Mutating a nanobody against a Cryobacterium oxidoreductase

The target was a nitroreductase family deazaflavin-dependent oxidoreductase from Cryobacterium: MSDFNEQIISEFRENNGHVTTAGFGSNLVLLHTTGARTGAERVSPVMSIRDGDAWLVVASAGGRPQHPAWYFNLLSHPETSIETPEGTVAVTATDLDGDEHARAWAKIIALAPGFAGYQERAVERRIPVLRLVRNA

The starting binder was a 114-residue nanobody: QVQLVESGGGLVQVGGSLRLSCVVSGSIDVFYLLGWYRQAPGKRREMVADIDALQYTIYAGSVKGRFTISRDNAKKTSYLQMNNVKPEDTGVYYCRLYYASSYWGQGTQVTVSS

Backbone model:
Amino acid sequence: MSDFNEQIISEFRENNGHVTTAGFGSNLVLLHTTGARTGAERVSPVMSIRDGDAWLVVASAGGRPQHPAWYFNLLSHPETSIETPEGTVAVTATDLDGDEHARAWAKIIALAPGFAGYQERAVERRIPVLRLVRNA
Amino acid sequence: QVQLVESGGGLVQVGGSLRLSCVVSGSIDVFYLLGWYRQAPGKRREMVADIDALQYTIYAGSVKGRFTISRDNAKKTSYLQMNNVKPEDTGVYYCRLYYASSYWGQGTQVTVSS
């Protein structure tokens, strides 16, 4: 985890999810995942978009050719938690496909157009979008 | 309207260092991809390095270990720190921003002399 991510996590936790240092405002969640090899808990700041009562998170990894590690960890252990500005929420992740992915992607680039650039960079992969639904 | 202004180019001795800057102006969020490209005379424009809002970076193999890209989201500024420069680093360096479409700066000349 980079020094920048540690700074973001600390600011998020100290300021009720509001991250001003990097200009993210309240647009992030802290995604908790379990390392598939190690079992170690990991925390990743990721952009999220509300979708009704759910959250969309995007496995862009800056358009790199590989999916980020948290994507695979989340697929392996889809029941987890996210830290949000309103508190910690238990969620279950679903990797979207087909038309559902297409609709989610359209919503994402309408709100954050820079993500289209990440897909342009990621020529060998479609960038995954996961829907995180609050557990009952 | 998005505009990019590069600065910091010039003459540098082989093995020396130079720092380029790119200032982004306009009303945009931080979720853009920002990169540096270069073009030597008679060659195509090639990617040097780029960086996203969460500071994920990619470098061309020819500059890895010598150049460092960074960005300050609050200042809307990117930096390219060029260390241990070589003659093949000579060219016009362009800042590129991708936000729905690509925006390019005017370029800044870097000339590496022996």

Residues are numbered sequentially along each chain, not by an antibody scheme. All structures and binding effects here were computed, not measured.

The site included the target's N-terminal helix around F4, the A22 to F24 loop, strand residues such as M47, the loop bearing G62 and R64, and a helical stretch from P113 to R121. The binder's CDR1 and CDR2 met both the hydrophobic surface around target F24 and the arginines R64 and R121, while CDR3 lay along the helical stretch.

In silico, the CDR2 mutation I58->E improved affinity over the starting design. The isoleucine had packed against target R64 and R121. The glutamate left R121 but formed a salt bridge with R64, so matching that positive charge was the likely benefit. Among other shifts, binder Y56 gained a hydrogen bond to target N5, and binder D52 lost one to target G62. This variant became the reference, the best design so far and the base for further mutations.

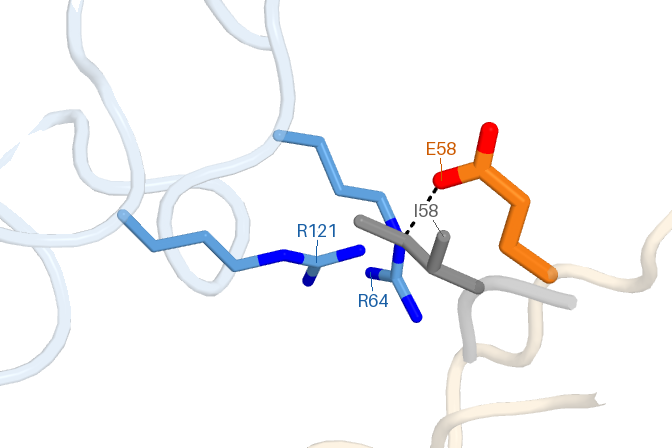
I58->E beside target R64 and R121, with the old side chain gray, the new one orange and target residues blue. Here and below, any dashes link polar atoms that lie close in one sampled model; only those that persist from model to model count as bonds in the text.

Once Q55->N was introduced in CDR2, the binder was predicted to be neither tighter nor weaker. Both amides rested against target F4, so losing a methylene apparently mattered little. Q55 stayed.

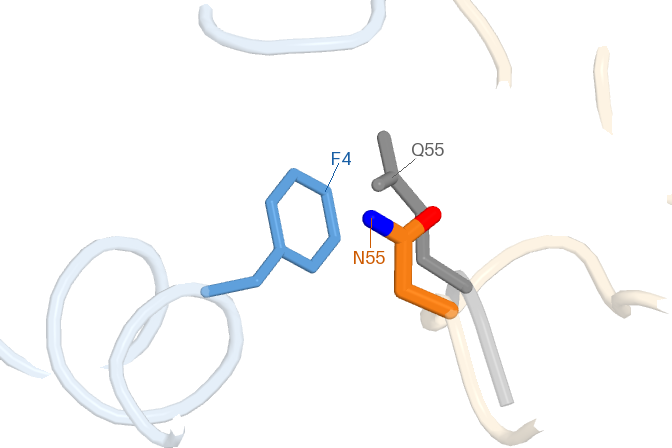
Q55->N beside target F4.

For F31->M in CDR1, the computed call was no real difference. The phenylalanine had touched target F24, N27, L28 and M47, whereas methionine kept only M47 and added F115. The gains and losses may have balanced, and the reference was unchanged.

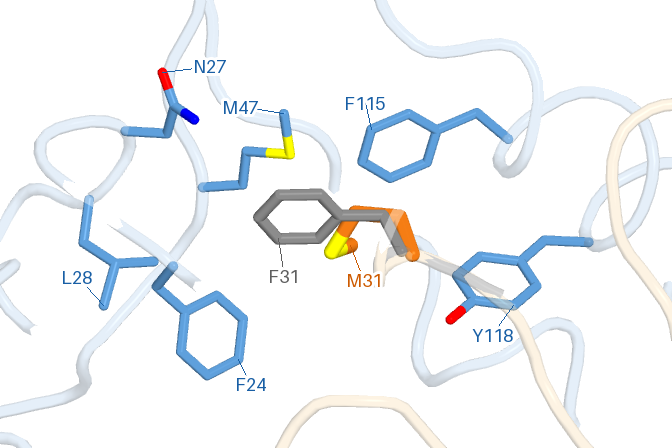
F31->M among target F24, N27, L28, M47, F115 and Y118.

The modelled affinity of L33->Q/E58->T/A100->N, with a mutation in each CDR, fell far below that of the reference. Binder L33 had packed against target G62, Y118 and R121, binder E58 had paired with target R64, and binder A100 had only grazed the helical stretch. The variant could not be placed reliably and was dropped. Losing hydrophobic packing and a salt bridge together was a plausible cause, though the individual effects could not be separated.

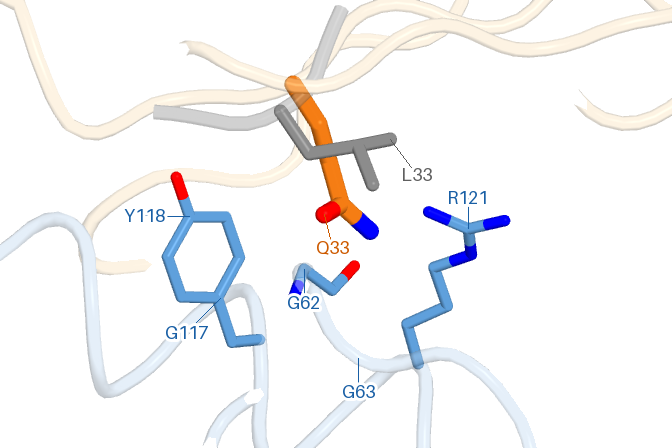
L33->Q with target G62, G63, G117, Y118 and R121.

With A100->L alone in CDR3, the nanobody became a weaker binder in the prediction. The alanine had sat just within reach of target P113, G114 and A116. Leucine might have been too bulky there, but no dependable pose emerged to confirm that, and alanine was retained.

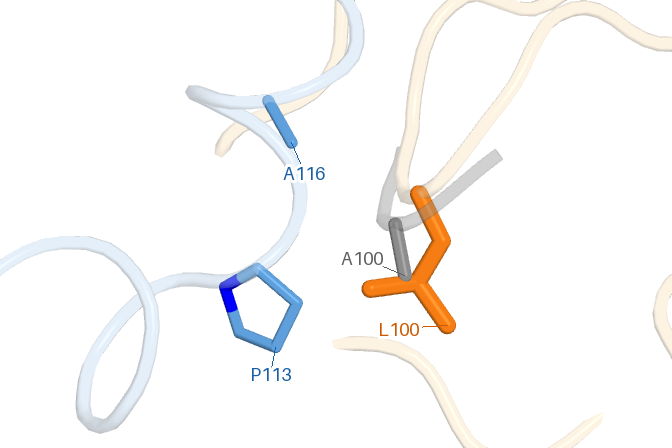
A100->L near target P113 and A116.

For Y32->L/D50->K/T57->W, across CDR1 and CDR2, the predicted verdict was far worse. In the reference, the backbone of binder Y32 hydrogen-bonded to target Y118, binder D50 formed salt bridges with target R64 and R121, and binder T57 brushed R64. No convincing complex was found, and the variant was discarded. A lysine facing the arginines could have been repelled, although either accompanying mutation might also have done harm.

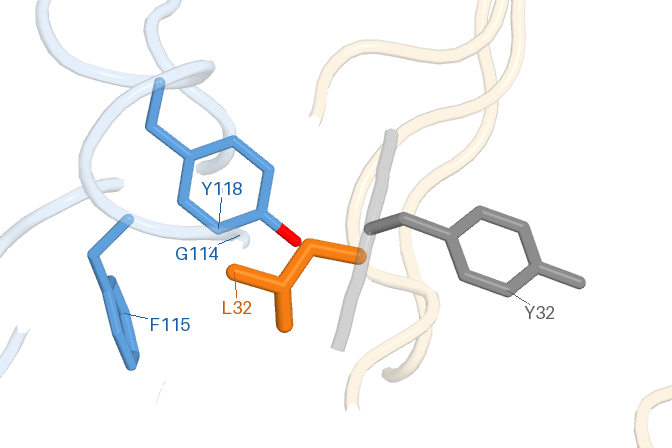
Y32->L, overlaid on the reference pose, with target G114, F115 and Y118.

Computed affinity rose over the reference with L54->F in CDR2. Leucine had reached only target F24, while the phenylalanine also met L28, P45 and V46 on the strands. The larger ring seemed to fill this hydrophobic patch more completely. Elsewhere, binder F31 regained target F115 and binder L33 lost target G62. The new reference carried F54 along with E58.

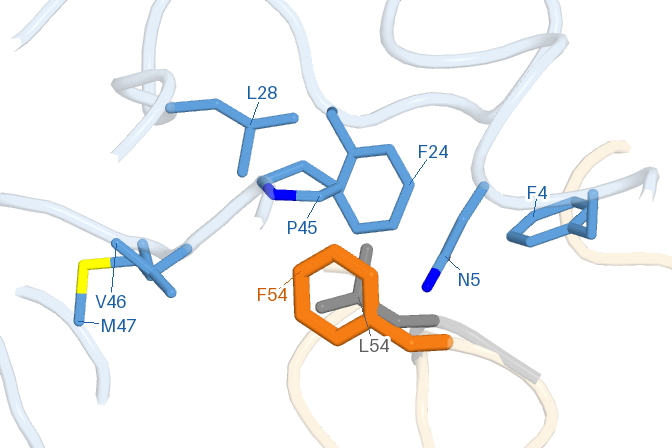
L54->F among target F4, N5, F24, L28, P45, V46 and M47.

After S102->T in CDR3, predicted binding was about as tight as before. Serine had made only glancing contact with target E120, and threonine formed a hydrogen bond to it. Such a bond may gain little when it replaces bonds to water. The mutation was not kept.

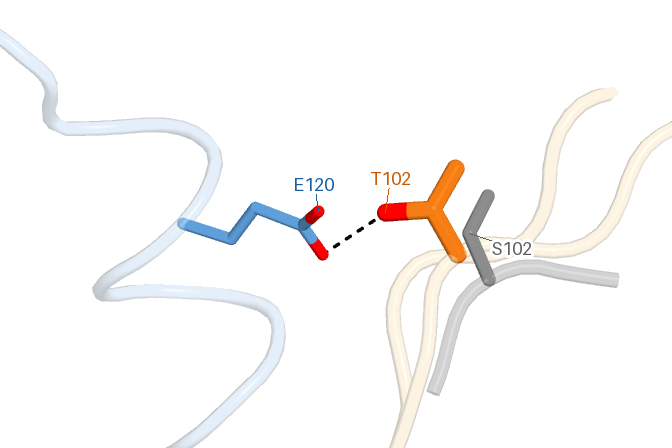
S102->T beside target E120.

The computed call on Y32->L/Q55->Y/A100->V, spanning the three CDRs, was far worse. The original residues had supplied the backbone hydrogen bond to target Y118, packing against target F4 and a light touch on the helical stretch, respectively. The variant had no trustworthy pose and was set aside. It shared Y32->L with an earlier poor variant and again enlarged binder position 100, which made both suspects without isolating either.

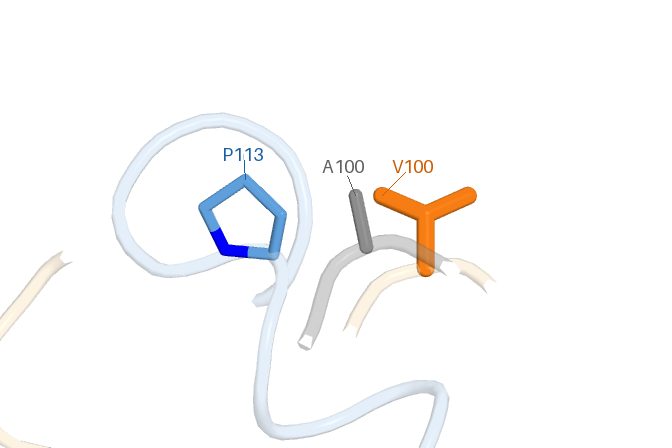
A100->V next to target P113.

In silico, V30->S in CDR1 lowered affinity relative to the reference. Valine had covered target G23 and F24, but serine kept only F24. Binder F31 also lost target F115, although binder L33 recovered target G62. The small polar side chain probably covered this loop less well, and valine stayed.

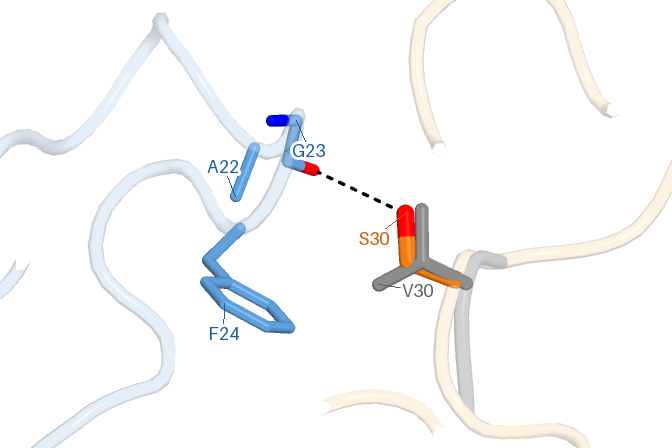
V30->S against target A22, G23 and F24.

Once F31->N was made in CDR1, the nanobody was predicted to bind far more tightly. The asparagine gave up target F24, N27 and L28, kept M47 and F115, and packed against Y118, hydrogen-bonding to it through both side chain and backbone. Binder S102 also gained hydrogen bonds to target E120. Methionine had shed the same contacts without benefit, so the new polar bonds were a likelier explanation than removal of the ring. This variant became the reference.

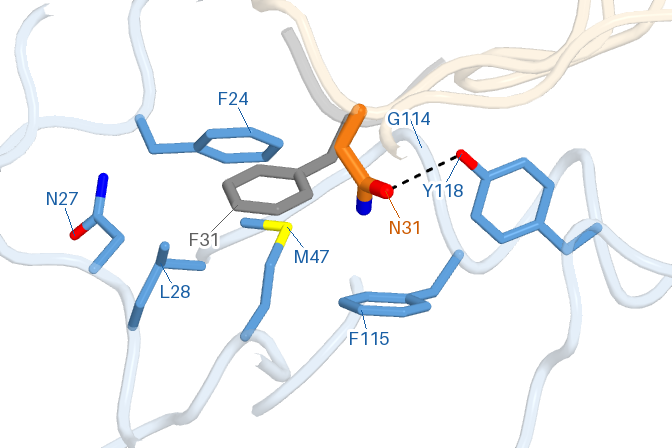
F31->N among target F24, N27, L28, M47, G114, F115 and Y118.

For D52->Y in CDR2, the prediction came out far worse. The aspartate had formed a salt bridge with target R64, and the tyrosine variant could not be positioned with confidence. Loss of the charge, the bulk of the ring, or both could have been responsible. D52 was retained.

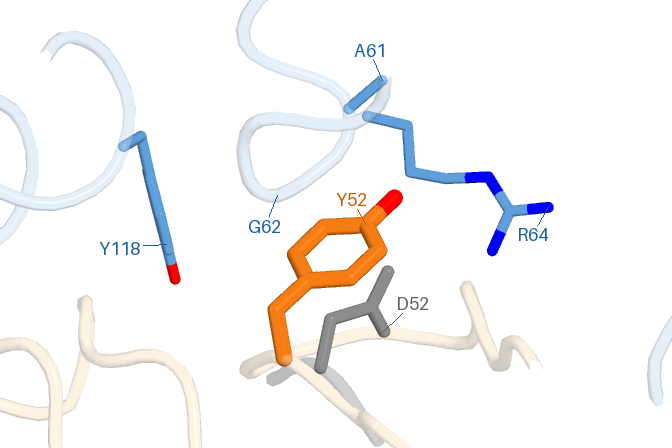
D52->Y with target A61, G62, R64 and Y118.

The modelled affinity of D50->N/A53->S/Q55->R, all in CDR2, improved over the reference. Binder N50 gave up the aspartate's salt bridges to target R64 and R121 and only skimmed R121, while binder S53 and R55 kept their predecessors' contacts with target F24 and F4. Binder E58 now paired with target R121, and the binder's F54 and Y56 gained packing against target I8 and R64, respectively. Binder Y56 lost its hydrogen bonds to target N5 and R64, and binder N31 lost its backbone bond to target Y118. E58 may have compensated for the missing acid, but the contacts did not clearly explain the gain. All three mutations passed into the reference together.

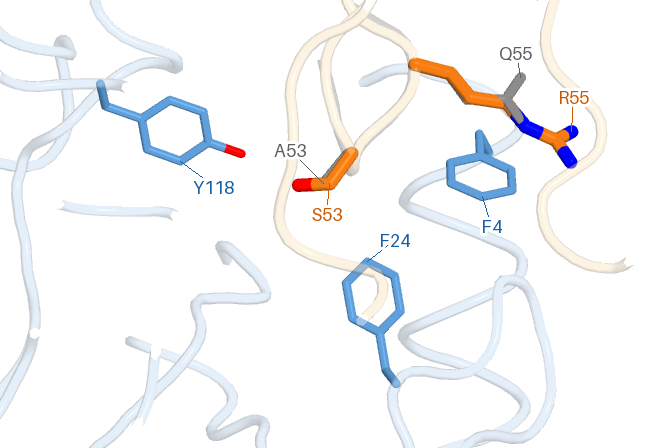
A53->S and Q55->R with target F4, F24 and Y118.

With Y32->D in CDR1, the nanobody became a far weaker binder in the calculation. The tyrosine's hydrogen bond to target Y118 came from its backbone, which aspartate also has, so that contact alone did not explain the loss. No reliable pose was obtained. The ring may have supported the shape of CDR1, and it was kept.

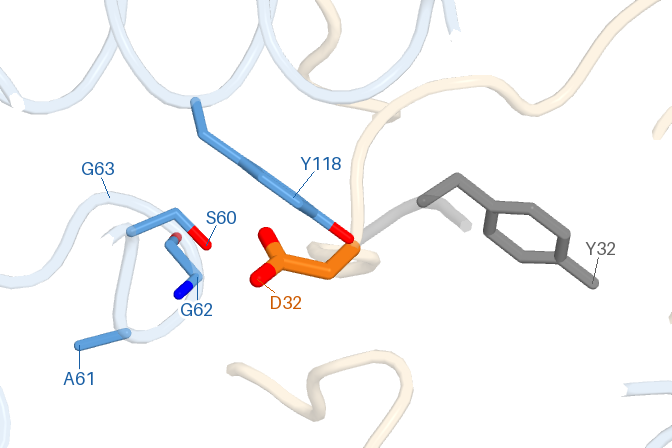
Y32->D, overlaid on the reference pose, with target S60, A61, G62, G63 and Y118.

For Y98->R in CDR3, the computed verdict was far worse. The tyrosine had lain against target G117 and R121, and the variant gave no credible complex. Replacing an aromatic ring with a positive charge beside that arginine probably cost packing and added repulsion. The reference stood.

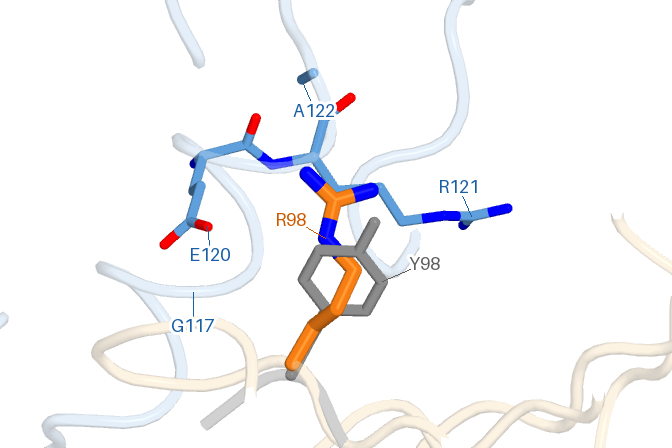
Y98->R, overlaid on the reference pose, with target G117, E120, R121 and A122.

The best design overall carried F31->N/D50->N/A53->S/L54->F/Q55->R/I58->E. Its interface was modelled with confidence, and it was predicted to bind far better than the start. Its sequence was: QVQLVESGGGLVQVGGSLRLSCVVSGSIDVNYLLGWYRQAPGKRREMVANIDSFRYTEYAGSVKGRFTISRDNAKKTSYLQMNNVKPEDTGVYYCRLYYASSYWGQGTQVTVSS

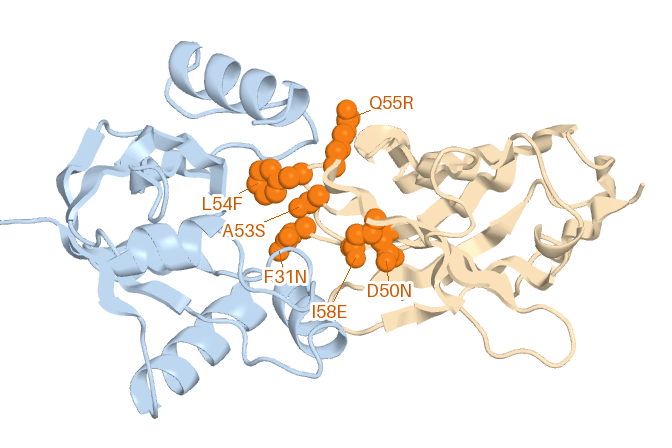
The final complex, with the target pale blue, the binder pale orange and side chains that differ from the start as orange spheres.

Taken together, the predictions favored a different chemistry for each part of the site. Around target F24 they favored hydrophobic cover, with valine over serine at binder position 30 and a phenylalanine at 54 that reached the strands. At target Y118 they favored a small hydrogen-bonding amide at binder position 31, which gave the largest predicted gain. Facing target R64 and R121 they favored acids at binder positions 52 and 58 and a tyrosine at 98, while the acid at 50 was dispensable, at least alongside S53 and R55.

Binder positions 55 and 102 tolerated conservative changes. The predictions favored keeping binder Y32 and a small residue at 100, and less certainly L33, which was changed only in combination. They argued against a bulky neutral residue at 52 and against a positive charge beside the target's arginines, at binder position 98 and possibly at 50.